Scientist: The target is bacterial ketosteroid isomerase: MTDPNRAVVERFYHAFAQRDAEAMVACYSDDVVFSDPIFGTLRGADAGDMWRMLLSRAEQLEVHVDDVRANGDSASAHWRASYRFGPRARRVVNDVQARFQLRDGLICHHDDSFALWSWSRQALGLPGLLLGWSPLLQGKVRRQAFEGLRSYQQRRG

The starting minibinder is: SPDVDFVREVIEEADAPPEEKKRHVQKIRAGIRLFLRYRAGELSPEEVREAKGFVDVASDWLARN

The two are predicted to dock like this:
């Protein structure tokens, strides 16, 4: 018998691999708190909209998940995504450690951790290689990500 | 160039004190110089060892790009 919380996390990544943003969001509580190195913290509908936006733009997305674990109300997973990013369609392979808290069978906290410089040098090319370690570049990437999310929300809205 | 414009924007848009921006520009210049010398094969074995972290990242990046 699979732990119910493990099953929720497995369902989340199955949906991700199938490009089913609504099934991913269905695993989230209404008050979910999501965080990662690019967006920082997103709450509630903003977290769901981020996944909808990313999947609407994803090219050649492949998602592989392993090491899914659950213990009580906590869970974790390691996963890897590969896709094409940006106008130059740069190949990105991102290794992510995910940590979850669950409540009433829904994800209420979701933290993704990955090496932002590794992501930057793949996604942004030479400037990402040379500046991806810099808090200044990281700040610009975050501001652009938020602007993209707000633009996406307005166009759907 | 688009890359030069992007780097300029990163520095200009940063919400940081001028002294911190200067420090970052100096580190960026040093990184660019190190990358160009590495790509040109100009680093000695000792320089490669001293900058191994950067060299490993740059080597991997060049292999993919």
């Amino acid at each position: 018998m699979t732990d119910p919380n493990r099953a929720v996390v497995e369902r989340f990544y199955h949906a991700f691999a199938q490009r089913d943003a609504e099934a991913m969001v269905a695993c989230y509580s209404d008050d979910v708190v999501f965080s990662d190195p690019i967006f920082g913290t997103l709450r509630g509908a903003d977290a769901g909209d981020m996944w909808r936006m990313l999947l609407s733009r994803a090219e050649q997305l492949e998602v592989h998940v392993d090491d899914v674990r659950a213990n009580g109300d906590s869970a974790s997973a390691h996963w890897r995504a590969s896709y094409r990013f940006g106008p130059r369609a740069r190949r990105v392979v991102n290794d992510v450690q995910a940590r979850f808290q669950l409540r009433d069978g829904l994800i209420c906290h979701h933290d993704d951790s990955f090496a932002l410089w590794s992501w930057s040098r793949q996604a942004l090319g030479l400037p990402g290689l040379l500046l991806g370690w810099s808090p200044l570049l990281q700040g610009k990437v975050r501001r652009q990500a938020f602007e993209g999310l707000r633009s996406y929300q307005q166009r759907r809205g | 160039s688009p890359d030069v414009d992007f780097v300029r924007e990163v520095i200009e848009e940063a919400d940081a004190p001028p002294e911190e921006k200067k420090r970052h520009v100096q580190k960026i210049r040093a990184g660019i110089r190190l990358f160009l010398r590495y790509r040109a094969g100009e680093l000695s074995p000792e320089e490669v060892r001293e900058a191994k972290g950067f060299v490993d990242v740059a080597s991997d990046w060049l292999a993919r790009n």

Colleague: All structures here, and all gains or losses in binding, are computed rather than measured.

Scientist: The first trial makes D3N and F6Y in binder helix 1. Both original residues touch target P127, and F6 also meets target L137 and K140. Does the variant gain or lose affinity?

Colleague: It loses predicted affinity, and no reliable pose emerges to show which replacement is responsible.

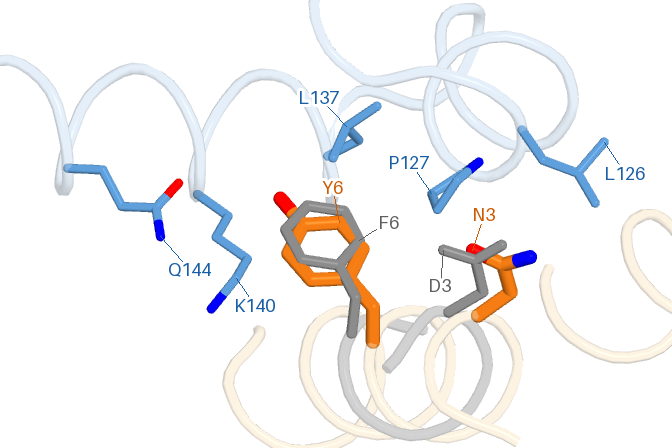
D3N and F6Y near target P127, L137 and K140, with old side chains gray, new ones orange and target residues blue. Here and below, any dashes link polar atoms that lie close in one sampled model; the description keeps to bonds found in a majority of the models.

Scientist: Next come A14I in the binder's loop and H24Y in helix 2. Both original residues contact target L136, and the histidine also meets W133. Is this a stronger binder?

Colleague: No, it is predicted to be much weaker, with no dependable pose. Larger side chains may crowd that spot.

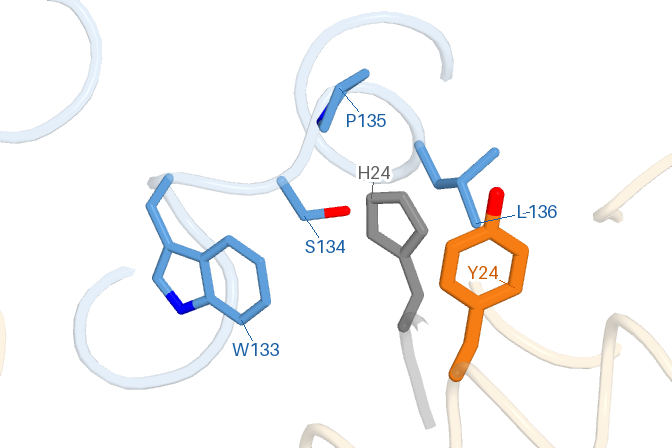
H24Y beside target W133, P135 and L136.

Scientist: Binder E9 forms a salt bridge with target K140. Binder W61, in helix 3, hydrogen-bonds to the target's R121 backbone and lies against R121, G125, L126 and L129. Would E9F with W61K hurt the grip?

Colleague: Yes, severely, in the prediction. The pose is uncertain, but losing a charge pair and a broad aromatic contact together could explain it.

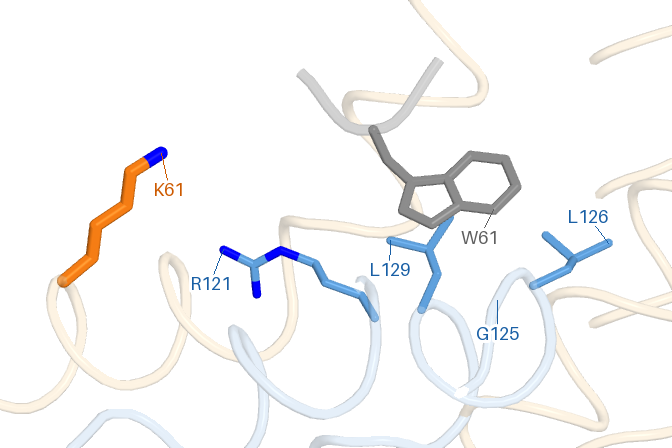
W61K overlaid on the earlier pose, near target R121, L126 and L129.

Scientist: Binder V7 touches target L131, while V10 touches target L131, L136, L137 and K140. How do V7M, V10I and W61F affect the bound state?

Colleague: Its modelled stability is about the same, so the start remains the incumbent. M7 adds target P127 and L130, I10 keeps its partners, and F61 loses target R121, while binder R64 gains a hydrogen bond to target Q122. Gains and losses may cancel.

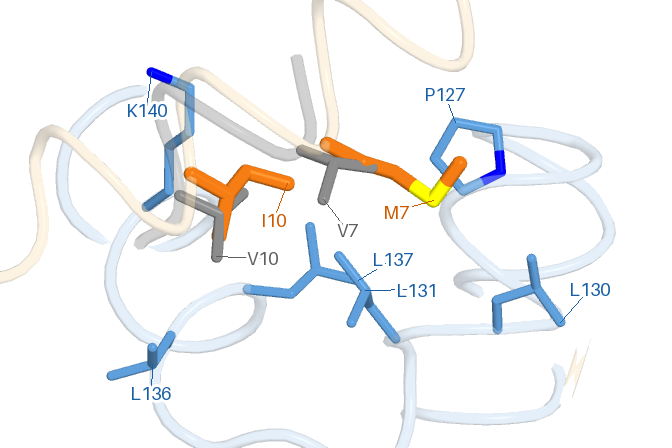
V7M and V10I among target P127, L131, L136 and L137.

Scientist: Tighter or looser after D3G, H24Y and I32Y? The aspartate contacts target P127, the histidine W133 and L136, and the helix 2 isoleucine L130.

Colleague: Far looser, as computed, and without a credible pose. Glycine may destabilise helix 1, and H24Y now features in two large losses, though never alone.

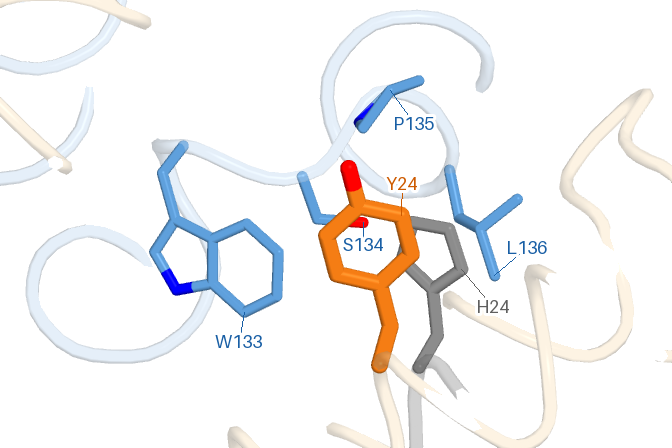
H24Y superimposed on the earlier pose, beside target W133 and L136.

Scientist: Binder E13, in helix 1, also pairs with target K140. Does E13Y gain or lose affinity when combined with W61F, next to target R121?

Colleague: It loses much of its predicted affinity, and the placement is unclear. W61F is tolerated in another combination, so suspicion falls on the missing salt bridge.

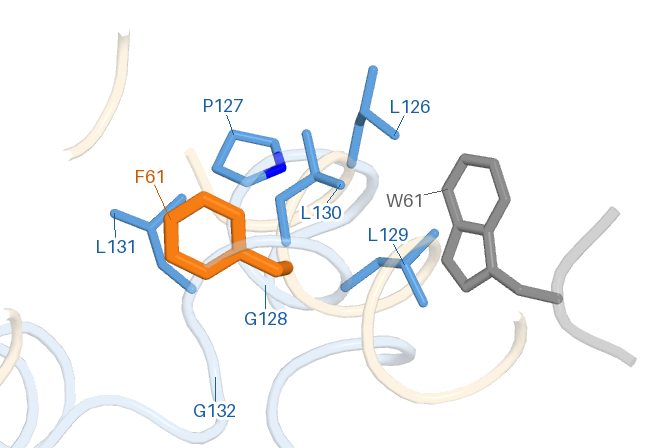
W61F overlaid on the earlier pose, near target L126 through G132.

Scientist: E9Q, E13D and W61D change both acidic partners of target K140 and the tryptophan against target R121. Is that a stronger binder?

Colleague: No, it is modelled as far weaker, with no settled pose. Glutamine lacks the charge and aspartate has less reach, which may leave the lysine poorly paired, though W61D could contribute.

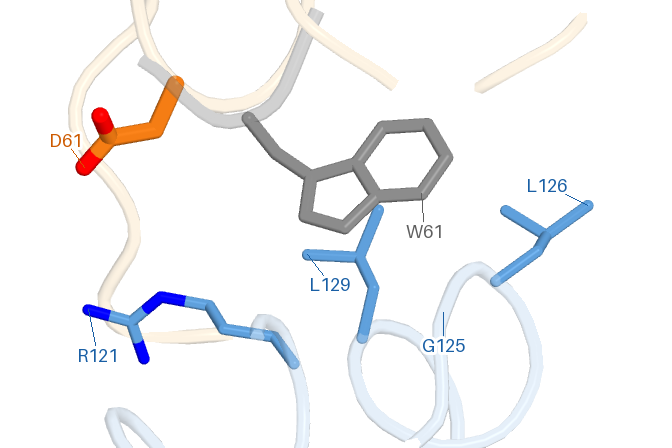
W61D placed on the earlier pose, beside target R121, L126 and L129.

Scientist: Would A14S and I32M hurt the grip? The loop alanine rests on target L136, the isoleucine on L130.

Colleague: No, predicted binding improves, and this becomes the incumbent. S14 keeps target L136, while M32 reaches target L126 as well as L130. Flexible methionine may fit these leucines better, although its effect isn't separated from the serine's.

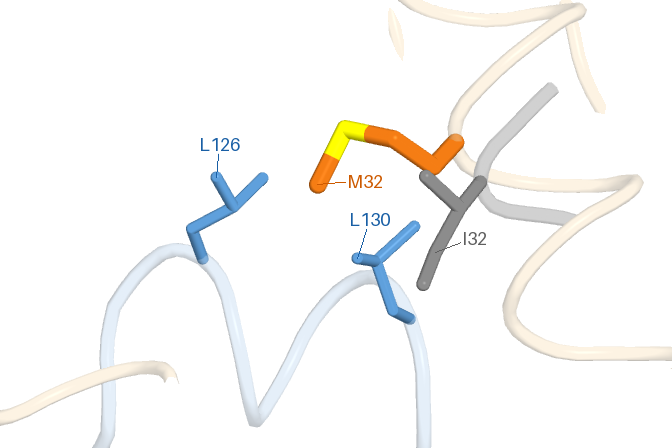
I32M with target L126 and L130.

Scientist: What do V10Y, W61T and R64S do to the bound state? The valine sits among target leucines and K140, the tryptophan against R121, and the helix 3 arginine just grazes Q122.

Colleague: The modelled complex is greatly destabilised and has no trustworthy pose. Tyrosine may be too large for the valine's place, but the helix 3 replacements could matter too.

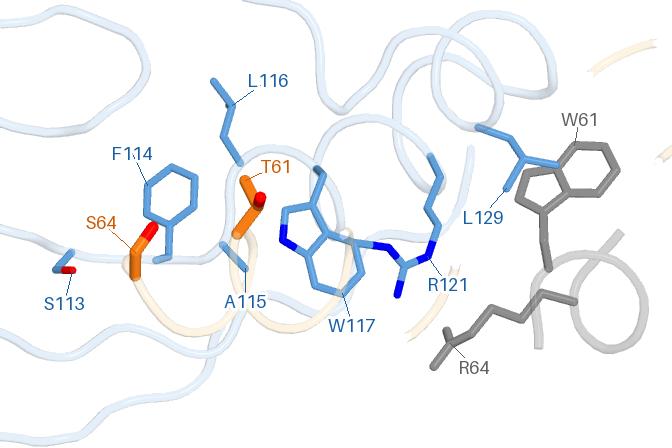
W61T and R64S overlaid on the earlier pose, near target W117, R121 and L129.

Scientist: Binder F6 contacts target P127, L137 and K140, and I28 in helix 2 contacts target L131. Tighter or looser after F6Y and I28W?

Colleague: Much tighter by prediction, so both are carried forward. Y6 gives up target L137 but hydrogen-bonds to Q144, and W28 spreads across target L126, P127, L130 and L131. Binder A16 also picks up target L136. The polar bond and wider nonpolar cover may both help.

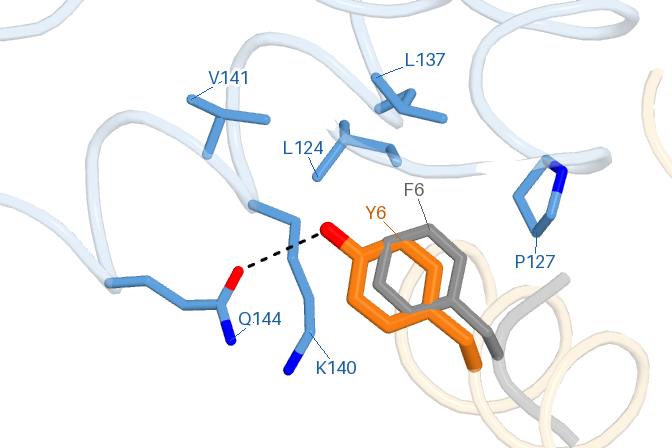
F6Y among target P127, L137, K140 and Q144.

Scientist: Binder A16 touches target L136 from the loop, and G31 in helix 2 brushes target L130. Do A16F and G31A gain or lose affinity?

Colleague: They lose heavily in the prediction, leaving no clear pose. Either position may lack room for a larger side chain.

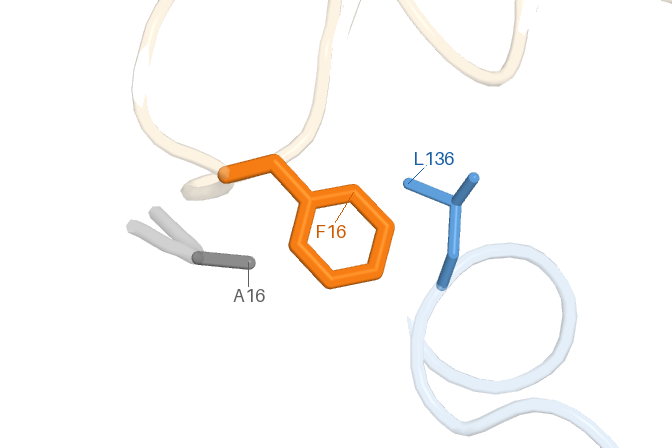
A16F beside target L136.

Scientist: Now A16F, by target L136, comes with K52E, at a helix 3 position without lasting target contact. Is it a stronger binder?

Colleague: No, it is expected to be far weaker, again with an uncertain pose. The shared phenylalanine is the likelier cause.

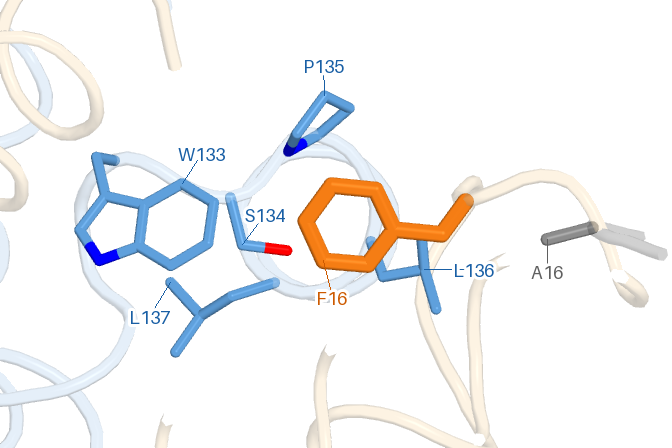
A16F superimposed on the earlier pose, near target W133 through L137.

Scientist: Would that same K52E hurt the grip alongside D3N, where the aspartate touches target P127?

Colleague: Yes, predicted binding weakens. N3 keeps target P127 and E52 finds no steady partner, but the binder shifts. Its W28 gains target W133 and a hydrogen bond to S134, while its E13 loses a salt bridge to target R143 and its S14 leaves target L136. The losses may outweigh the gains.

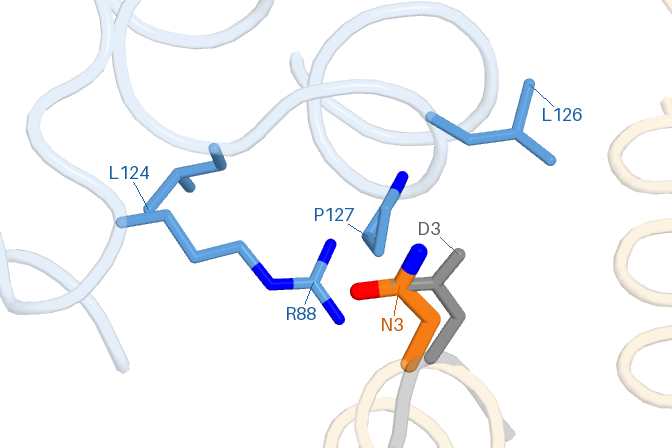
D3N near target R88, L124, L126 and P127.

Scientist: Binder E20 in helix 2 skims target L136, and V57 in helix 3 leans on target R121. How do E20V and V57D affect the bound state?

Colleague: It is strongly destabilised in the model, with no convincing pose. Aspartate might pair with arginine, but it favours helices poorly and is costly to bury, which may matter more.

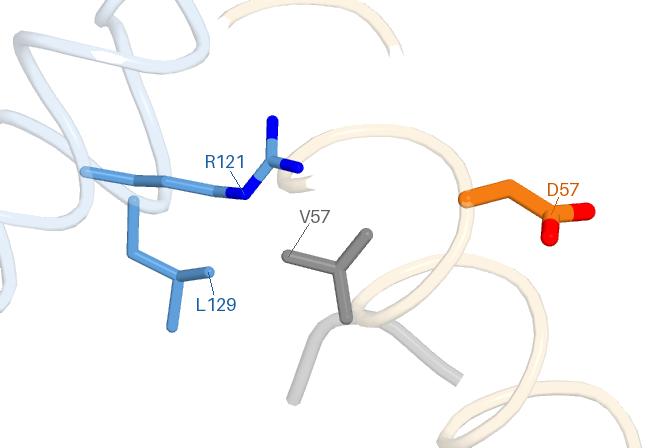
V57D overlaid on the earlier pose, beside target R121 and L129.

Scientist: Tighter or looser after W28V and W61D? The first tryptophan covers target L126, P127, L130 and L131, and the second bonds to the R121 backbone.

Colleague: Neither, really, by prediction, so the incumbent stays. V28 keeps only target L130 and L131, and D61 hardly reaches R121. Binder V10 and I11 gain contact with target L131, perhaps compensating. Neither tryptophan appears indispensable.

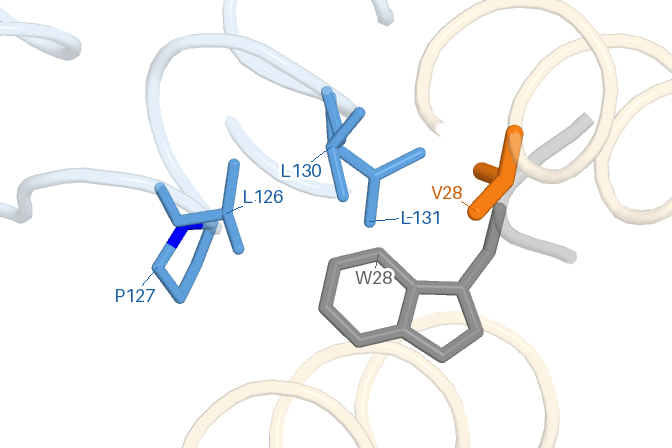
W28V with target L126, P127, L130 and L131.

Scientist: Binder Y6 touches target P127 and K140 and bonds to Q144, while E20 only skirts target L136. Do Y6R and E20L gain or lose affinity?

Colleague: Computed affinity falls sharply, and the pose is unresolved. Arginine removes the ring and may bring a positive charge too near target K140.

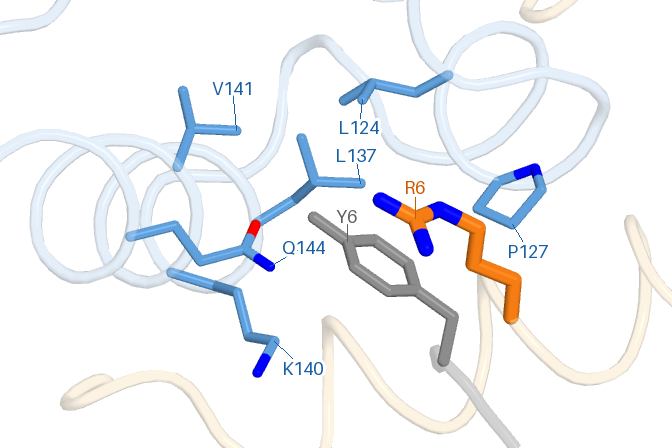
Y6R placed on the earlier pose, among target P127, K140 and Q144.

Scientist: Binder K27, in helix 2, lies on target W133, and W61 still meets target R121, G125, L126 and L129. Do K27Y and W61Y make a stronger binder?

Colleague: No, a weaker one, as modelled. Y27 adds target L130 and L131, but Y61 trades all the tryptophan's partners for target W133. That exchange may cost more than the added packing returns.

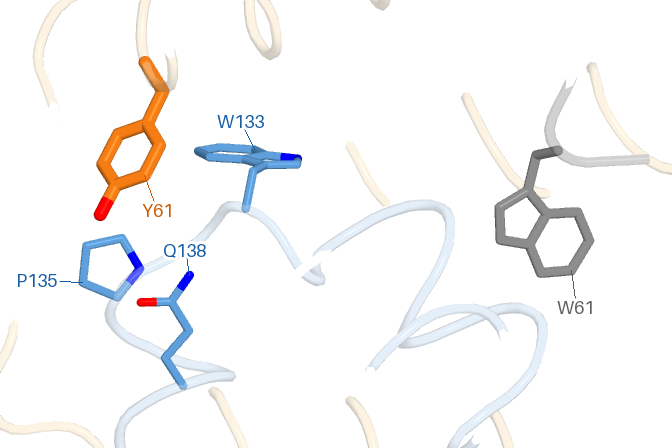
W61Y near target W133, P135 and Q138, with the old binder overlaid on the new pose.

Scientist: Would D3N, S14A and W28I hurt the grip? The aspartate touches target P127, the serine L136, and the tryptophan the patch from L126 to L131.

Colleague: Yes, predicted binding weakens greatly. N3 and A14 keep those partners, but I28 holds only target L131, and binder A16 leaves target L136. Reduced nonpolar cover may contribute, as may a change in the loop without its serine.

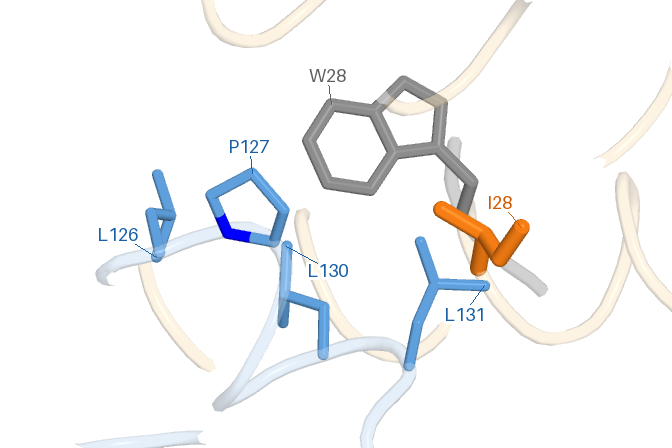
W28I beside target L126, P127, L130 and L131.

Scientist: How do D3N, W28I and K52E affect the bound state? Again the aspartate meets target P127 and the tryptophan the leucine patch, while the lysine has no regular partner.

Colleague: It is predicted to be stabilised, making this the incumbent. The binder shifts: I28 touches target L131 and W133, H24 gains target P135, M32 gains target L131, and Y6 adds packing against target Q144. N3 keeps its contact and E52 still has none that lasts.

D3N with K52E loses while W28 is present, so isoleucine makes the difference in this setting, perhaps by suiting the shifted pose. The preceding trial differs only at binder positions 14 and 52, so S14, E52 or both also matter, though their contacts don't explain why.

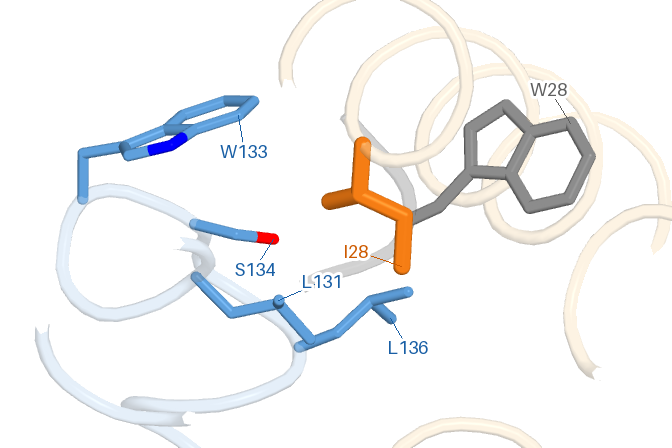
W28I near target L131, W133 and L136, with the old binder overlaid on the new pose.

Scientist: Which design is best overall?

Colleague: That one, predicted to bind far better than the start. It carries D3N, F6Y, A14S, I32M and K52E: SPNVDYVREVIEESDAPPEEKKRHVQKIRAGMRLFLRYRAGELSPEEVREAEGFVDVASDWLARN

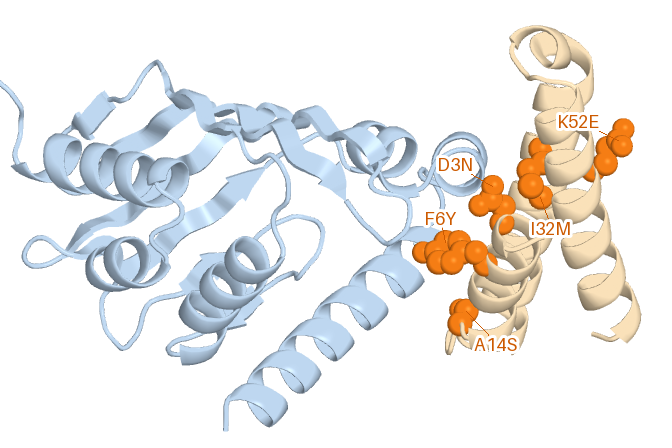
The final complex, with the target pale blue, the binder pale orange and side chains that differ from the start as orange spheres.

Scientist: So what does this target want from a binder?

Colleague: The predictions favour nonpolar cover for its leucine-rich surface. Binder V7 and V10 cover target P127, L131, L136 and L137, while binder I28, M32 and F35 cover target L129 to L131 and W133. Binder H24 meets target P135 and L136, and helix 3 ends up contacting target L126 through E47 and F54, with W61 no longer a main contact.

They also favour polar partners beside that patch: glutamates at binder positions 9 and 13 for target K140, and tyrosine at 6 to pack on target P127 and bond to Q144.

They disfavour combinations that remove those glutamates, put arginine at binder position 6 or aspartate at 57, or add large rings at 10, 16 or 24. Since the replacements come in groups, each preference is an inference, and position 28 shows how much the best side chain depends on the rest of the binder.